Tuning a nanobody against RsfS

The surface this nanobody covers on RsfS, a ribosomal silencing factor from Eubacteriales, spans several strands, nearby loops and a helical stretch, mixing aromatic, aliphatic and charged side chains. All structures and binding effects here come from calculation, with no measurement behind them.

Target: MSENKYLRTIVKALDDKKGNDIRVIRISEISSMCDYLVIADGSNRNQVQAMCNNVEHAMREAGAEMKNREGYANGGWILLDYYDIIIHVFSEKERSFYDLDNIWRDGELLRLGEY

Starting nanobody: EVQLVESGGGLVQAGDSLRLSCTASGRTFGIIAMAWFRQAPGKEREFVSVIIWASGRTDYADSVRGRFSISADSAKNTVYLQMNSLKPEDTAVYYCAVNTDPRRLGPDPEGNYDHWGQGTQVTVSS

Structure prediction before any mutation:
């Protein structure tokens, strides 16, 4: 069954804006800070902003309240905080540079259909 | 909880070198970056240098660029700050800091660090 009902909404919204390599990592067993990280990249800063705008729109229509947003004006790394789900959207260069995927590798990478 | 312990501070003469160490212990999972800040008496804490844990990329405040070098030994969870050509204005308490919080953007001189050490005093006399 699905992990969190909003994960599919987030992933679809990122994918609709052609987001790259969208990963959902469950970290609830290794961190108390949140339950999930969603990590994706866009080819440029404008696309990153568009991806985040679409997530915000889709989440609002699904009834989810956003807690916080950081980095939007720059667009190289945007964070959207939805309480149990933290979304990190990077430009392609910045994703490989910070490598959050590897930092959180002990979490459970969820496959398409597991949510 | 992660704990940070700085060492290597001391009293030196202008032009001398000094090497600071900061070791992270306890719960060290999820380290994004480790950084050095400093605070001189009566001044606000200021960014000195940062190293990105995964990539090894470094950055420096303009006031220390070319004189200070940050490096890491990930096997020991330790970051080093090599300080060369020290000046009296480098006198400060030097603090180690880490970014481990996935709810915040990564390293930012303005304070996206969630754990801090107790500091080590560096005094540079003329």
């Amino acid at each position: 069954m699905s992990e969190n009902k909003y994960l599919r909404t987030i992933v679809k919204a990122l994918d609709d804006k052609k987001g790259n390599d969208i990963r959902v990592i469950r970290i609830s067993e290794i961190s108390s800070m949140c339950d999930y990280l969603v990590i994706a990249d866009g080819s440029n800063r404008n696309q990153v902003q568009a991806m985040c705008n679409n997530v915000e729109h889709a989440m609002r229509e699904a009834g989810a309240e956003m807690k916080n947003r950081e980095g939007y004006a720059n667009g190289g790394w945007i964070l959207l905080d939805y309480y149990d789900i933290i979304i990190h959207v990077f430009s392609e260069k910045e994703r490989s540079f910070y490598d959050l995927d590897n930092i959180w590798r002990d979490g459970e990478l969820l496959r398409l259909g597991e949510y | 909880e992660v704990q940070l312990v700085e060492s290597g501070g001391g009293l030196v003469q202008a032009g001398d070198s000094l090497r600071l160490s900061c070791t992270a212990s306890g719960r060290t999972f999820g380290i994004i970056a480790m950084a050095w800040f400093r605070q001189a008496p009566g001044k606000e804490r200021e960014f000195v240098s940062v190293i990105i844990w995964a990539s090894g990329r470094t950055d420096y405040a303009d006031s220390v660029r070319g004189r200070f070098s940050i490096s890491a030994d990930s096997a020991k969870n330790t970051v080093y700050l090599q300080m060369n050509s020290l000046k009296p204005e480098d006198t400060a308490v030097y603090y180690c800091a880490v970014n481990t919080d996935p709810r915040r953007l990564g390293p930012d001189p303005e304070g996206n660090y969630d754990h801090w050490g107790q500091g080590t005093q560096v005094t540079v006399s003329s």

Numbering runs sequentially along each chain, without an antibody scheme. Replacements are always in the binder, mostly within its binding loops, CDR1 to CDR3. Each mutant is compared with the parent, the best design so far.

1. Q: Neither S55 in CDR2 nor D114 in CDR3 touches the target steadily. What do S55I and D114K do?

A: Predicted binding is reduced, and the mutant has no reliable pose. Lost side-chain contacts cannot explain this, since neither residue had steady ones.

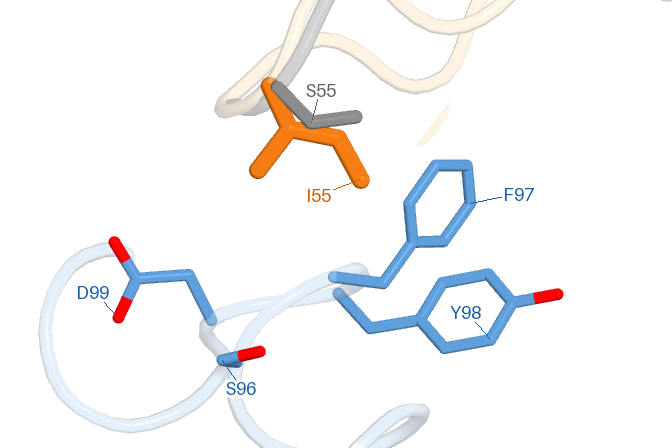
S55I laid onto the parent's pose near target F97 and Y98, with the old side chain gray, the new one orange and target residues blue. The close-ups each come from a single predicted structure, whose polar contacts are dashed; the text goes by what most predictions agree on, which may be fewer bonds.

2. Q: G30 in CDR1 has no steady contact, and G106 in CDR3 grazes target W77. How do G30Y and G106V fare?

A: Predicted binding is essentially unchanged, so the parent stays. Y30 meets target I30 and W104, V106 still only grazes W77, and binder R103 stops packing on target M33. Gains and losses may cancel.

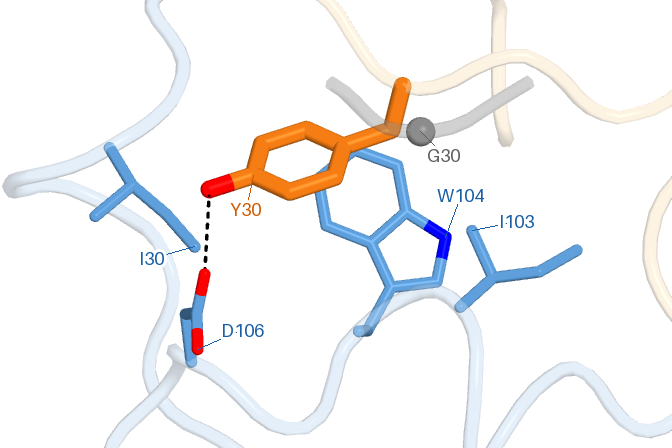
G30Y beside target I30, I103 and W104.

3. Q: I52 in CDR2 rests on target F97 and Y98. R103 in CDR3 forms a salt bridge with target D81, hydrogen-bonds to the M33 and Y83 backbones, and touches M33 and I86, close to the like-charged K67. What follows from I52E with R103K?

A: The mutant comes out behind in the prediction, with its placement uncertain. Glutamate probably suits the aromatic patch poorly, and lysine keeps arginine's charge but can make fewer hydrogen bonds. Either could be responsible.

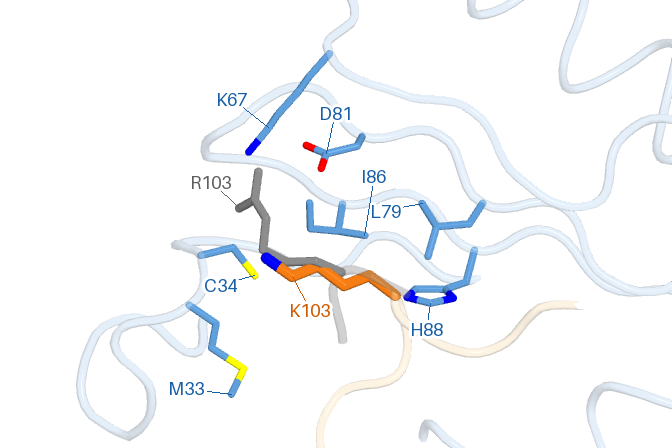
R103K overlaid on the parent's pose near target M33, K67, D81 and I86.

4. Q: R27 in CDR1 lacks a steady contact, while G106 brushes target W77. What about R27K and G106F?

A: Predicted binding is reduced, and no dependable pose emerges. Phenylalanine may be too bulky where valine was accommodated, though R27K could contribute.

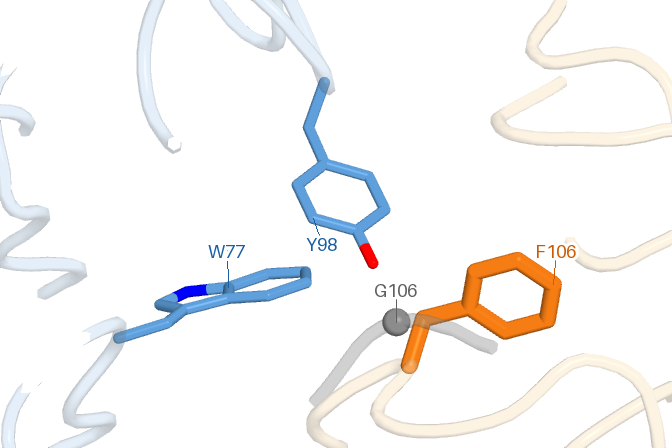
G106F beside target W77 and Y98.

5. Q: F29 in CDR1 makes no steady contact, and L105 in CDR3 lies against target W77. What do F29I and L105I bring?

A: Predicted binding is improved, and this mutant becomes the parent. I29 packs against target I30 and W104. I105 touches E70, W77 and L79, and its backbone hydrogen-bonds to E70, although binder R103 loses its packing on M33. Both isoleucines seem to fit their hydrophobic neighbors better, but their contributions cannot be separated.

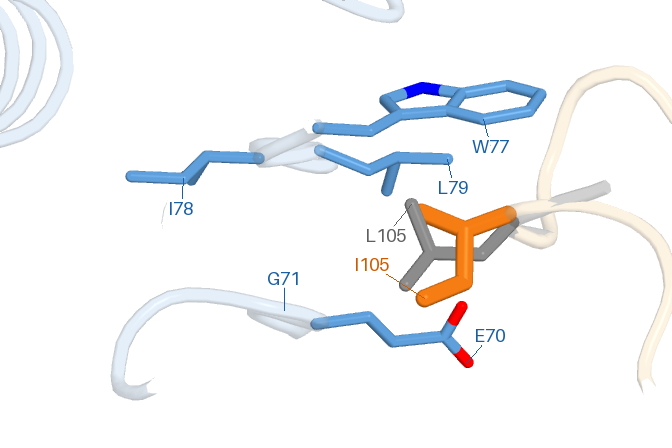
L105I among target E70, W77 and L79.

6. Q: R27 now hydrogen-bonds to the backbone of target I30, and I105 sits against E70, W77 and L79. How does R27N with I105F compare?

A: It comes out far behind in the prediction and cannot be placed with confidence. Asparagine may be too short for that bond, and a rigid ring may crowd the strands.

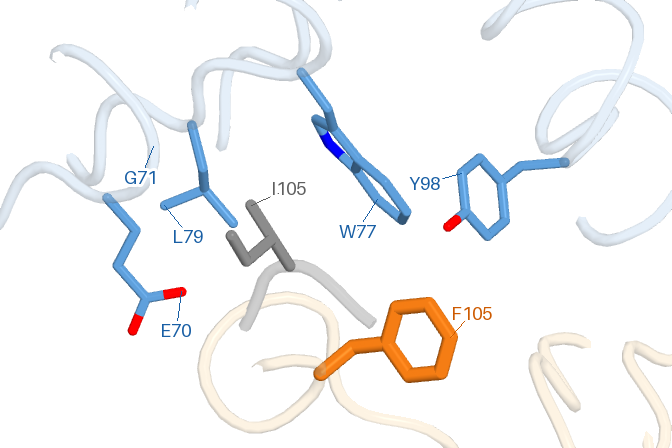
I105F superimposed on the parent's pose near target E70, W77 and L79.

7. Q: P102 in CDR3 nestles against target M33 and W104, with a backbone hydrogen bond to H88. I105 contacts E70, W77 and L79. What happens with P102H and I105E?

A: Predicted binding is greatly reduced, with no trustworthy pose. Histidine removes proline's backbone constraint, and glutamate brings a negative charge toward target E70; both plausibly hurt.

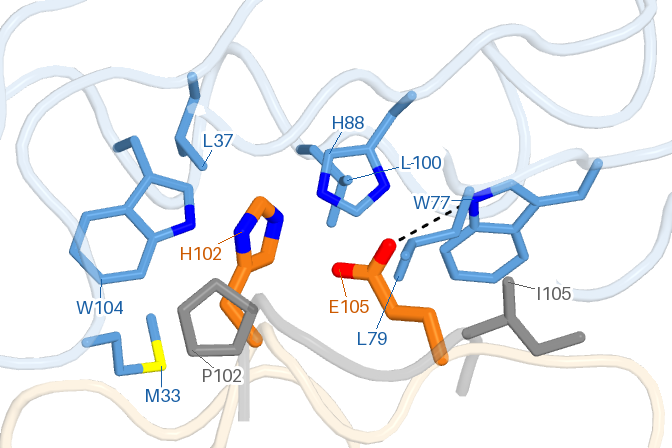
P102H and I105E near target M33, W77, L79, H88 and W104.

8. Q: I29 touches target I30 and W104, and I105 touches E70, W77 and L79. What if I29S accompanies I105L?

A: The prediction puts this mutant far behind, its pose unresolved. Leucine was compatible with a pose in the starting design, which casts some suspicion on the small, polar serine without isolating it.

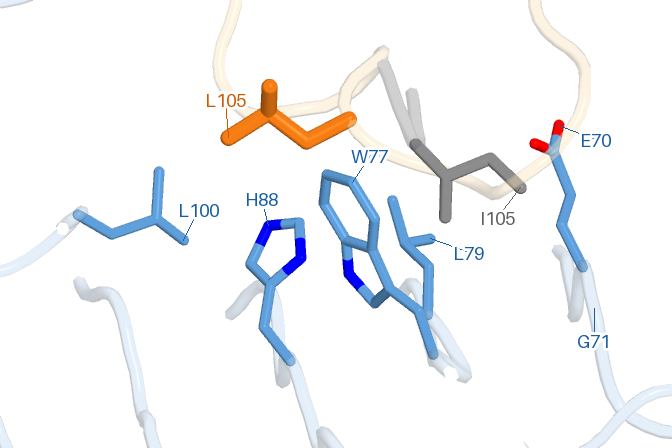
I105L near target E70, W77 and L79.

9. Q: In CDR2, A54 lies against target D99 and S55 against F97. What is the effect of A54R and S55E?

A: Predicted binding is sharply reduced, and the binder's position is uncertain. Arginine could complement D99, but glutamate may be unwelcome beside the F97 ring and that same acid. This pair alone cannot assign blame.

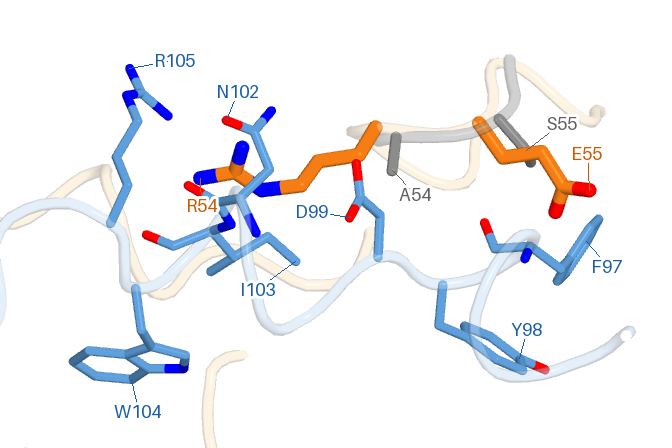
A54R and S55E laid onto the parent's pose near target F97, Y98, D99 and N102.

10. Q: In CDR3, T100 skims target M33 and W104, while R104 packs against E70 and forms a salt bridge with it. Where do T100N and R104M lead?

A: The mutant comes out far ahead in the prediction and is the new parent. N100 has no steady contact, and M104 only brushes target E70, W77, L79 and H88. Binder I32 gains target Y98 and L100, while binder R27 trades its hydrogen bond for packing on M33. The replacements' own contacts do not explain the gain; the loops may settle better overall.

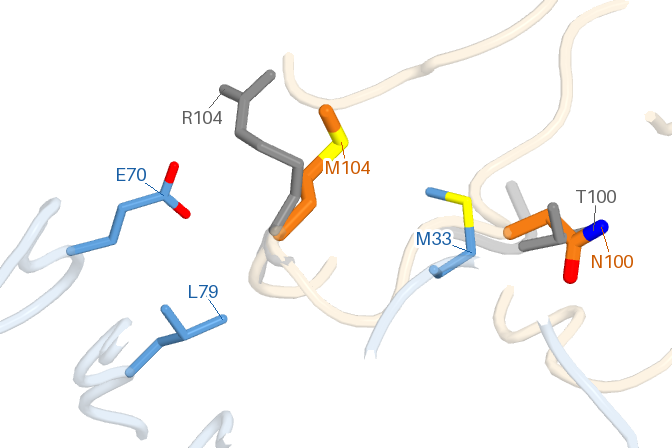
R104M and T100N near target M33, E70 and L79.

11. Q: R27 now rests on target M33, and A54 on Y98. What do R27W and A54I change?

A: Predicted binding is greatly reduced. W27 meets target I30 and S31, I54 meets D99, N102 and I103, and binder I32 gains I103, but binder S55 loses F97. Isoleucine cannot hydrogen-bond with its polar neighbors, which may count against it, though the contacts leave the size of the drop unexplained.

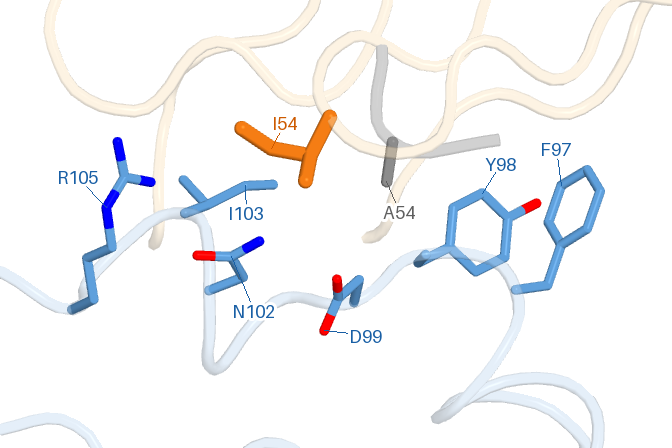
A54I near target Y98, D99, N102 and I103.

12. Q: R103 bonds to target D81 and the M33 and Y83 backbones, while M104 lightly touches E70, W77, L79 and H88. How do R103V and M104E do?

A: They leave the mutant far behind in the prediction, without a credible pose. Valine cannot make arginine's polar bonds, and glutamate may repel target E70.

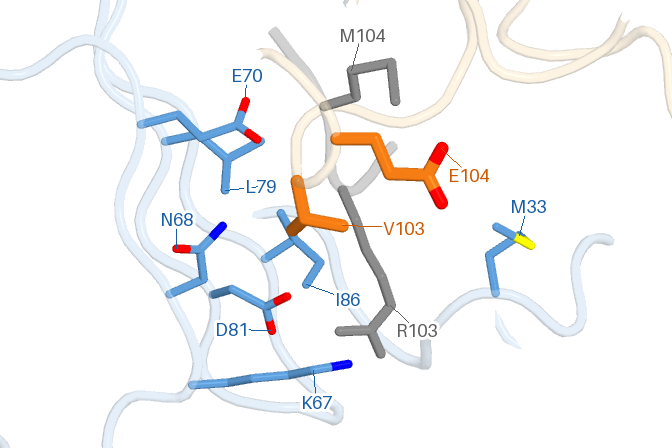
R103V and M104E overlaid on the parent's pose near target M33, E70, D81 and I86.

13. Q: S55 touches target F97, and I105 contacts E70, W77 and L79. What comes of S55M with I105N?

A: Predicted binding is reduced by a wide margin. M55 keeps F97. N105 keeps all three neighbors but exchanges the E70 hydrogen bond for one to the W77 backbone. Elsewhere binder P102 gains target C34, while CDR1 regains its hydrogen bond to I30 but loses packing on I30, M33 and Y98. A polar amide probably substitutes poorly for hydrophobic packing, though M55 may share responsibility.

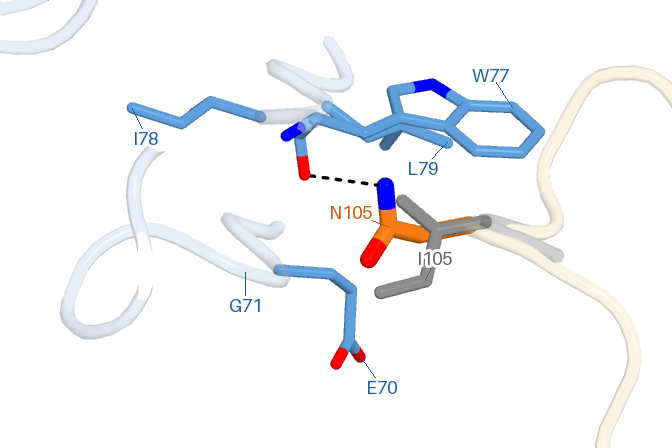
I105N among target E70, W77 and L79.

14. Q: A54 touches target Y98, and R57, also in CDR2, touches F97. What do A54R and R57E do together?

A: Predicted binding is improved, making this the parent. R54 forms a salt bridge with target D99, hydrogen-bonds to N102, and packs against both as well as Y98 and I103. E57 keeps F97, while binder D101 loses target M33. Arginine's new bonds are a likely reason, suggesting that trial 9 suffered from S55E or its different parent.

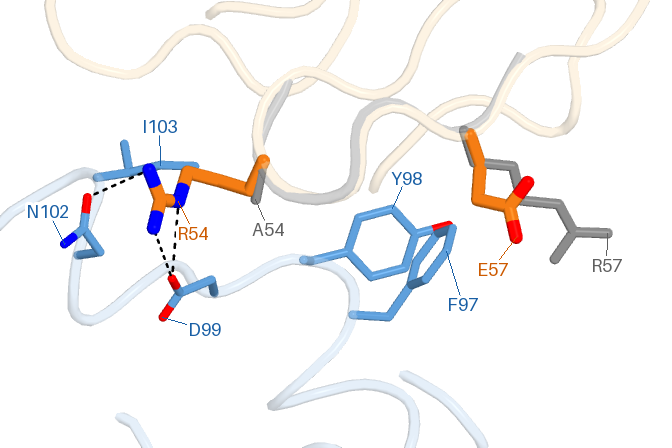
A54R and R57E near target F97, Y98, D99, N102 and I103.

15. Q: P102 contacts target M33, W104 and H88, and I105 contacts E70, W77 and L79. Does the picture change with P102M and I105V?

A: Predicted binding is greatly reduced, and no convincing pose is found. Both replacements are hydrophobic, so shape may matter: methionine is more flexible than proline, and valine is shorter than isoleucine.

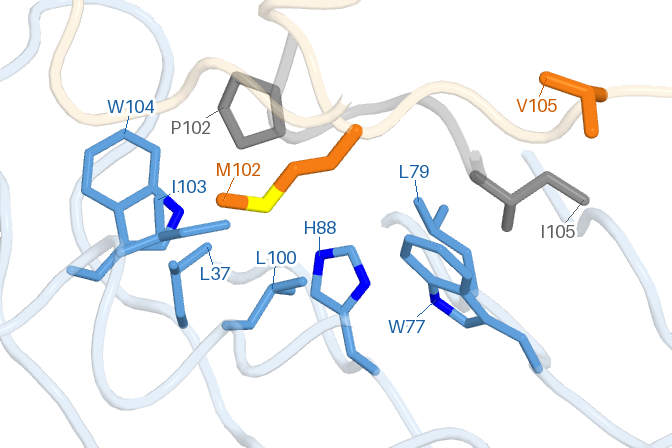
P102M and I105V superimposed on the parent's pose near target W77, L79, H88 and W104.

16. Q: I29 rests on target W104, and R54 bonds with D99 and N102 while touching Y98 and I103. How do I29Y and R54N compare?

A: This mutant comes out behind in the prediction. Y29 packs on target I30, W104 and D106, hydrogen-bonding to the last, and binder D101 regains M33. N54 hydrogen-bonds to D99 and N102 but loses the salt bridge and Y98, which may outweigh those gains.

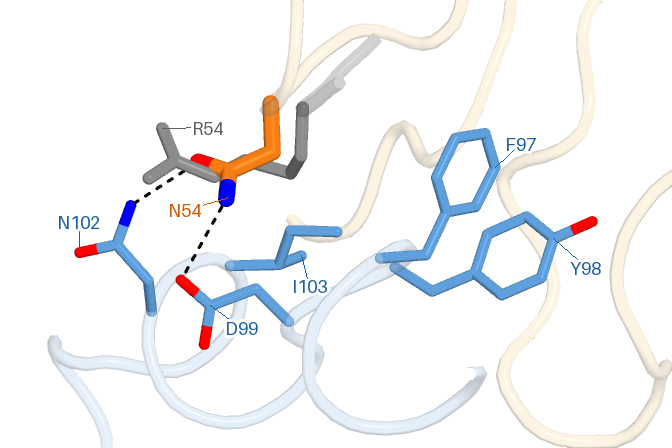
R54N near target Y98, D99, N102 and I103.

17. Q: G30 grazes target I103 and W104, and P102 contacts M33, W104 and H88. What results from G30S and P102A?

A: Predicted binding is steeply reduced, with the pose in doubt. Position 30 accepted tyrosine in an earlier parent, so losing proline's ring seems the likelier cause.

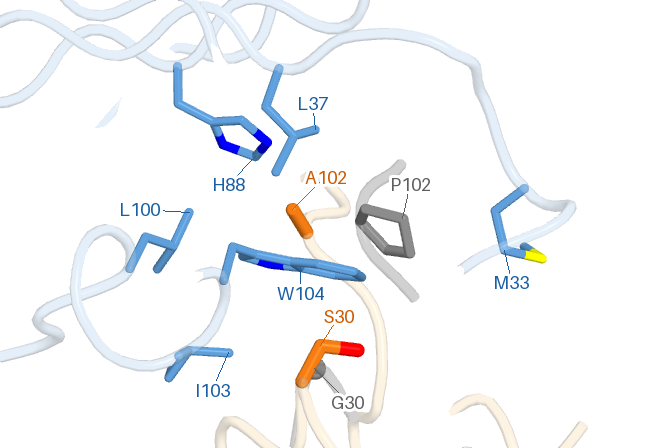
P102A and G30S near target M33, H88, I103 and W104.

18. Q: S55 lies against target F97, and P102 against M33 and W104. What about S55N with P102S?

A: The mutant finishes far behind in the prediction, lacking a settled pose. Serine offers neither proline's rigidity nor its nonpolar surface, although N55 could also contribute.

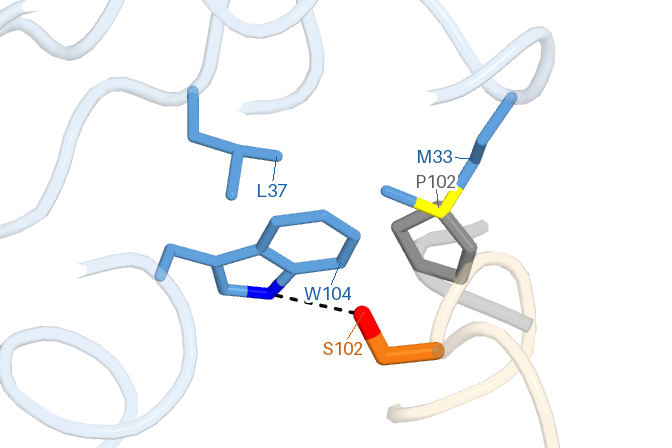
P102S near target M33, L37 and W104.

The best design is the mutant from trial 14, carrying F29I, A54R, R57E, T100N, R104M and L105I. It comes out far ahead of the start in the prediction, with a confidently modelled interface.

Final nanobody: EVQLVESGGGLVQAGDSLRLSCTASGRTIGIIAMAWFRQAPGKEREFVSVIIWRSGETDYADSVRGRFSISADSAKNTVYLQMNSLKPEDTAVYYCAVNNDPRMIGPDPEGNYDHWGQGTQVTVSS

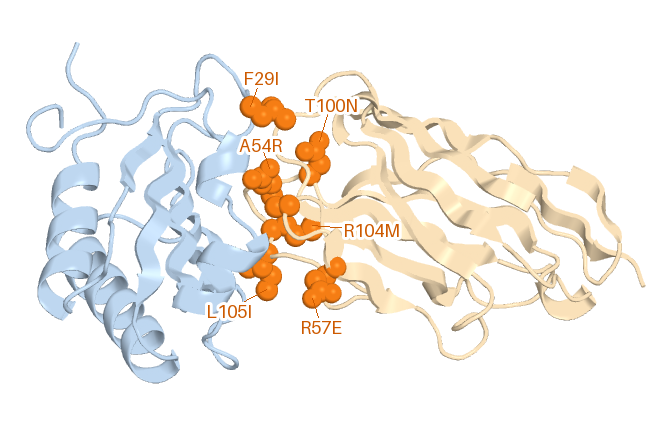
The final complex, with the target pale blue, the binder pale orange and side chains that differ from the start as orange spheres.

Because replacements came in pairs, single-position preferences remain inferences. The predictions favor hydrophobic side chains against the target's aromatics: binder I29 on W104, I32 on W77, Y98 and L100, I52 on F97 and Y98, and I105 on W77 and L79. They favor proline at 102 against target M33 and W104, and arginines at 54 and 103, facing target D99 and D81. Small S55 and E57 complete the contact with target F97, and methionine at 104, alongside N100, is preferred despite a lost salt bridge.

The predictions argue against replacing binder S55, P102, R103 or I105, against glutamate beside target E70, and against counting on added bulk or extra contacts alone.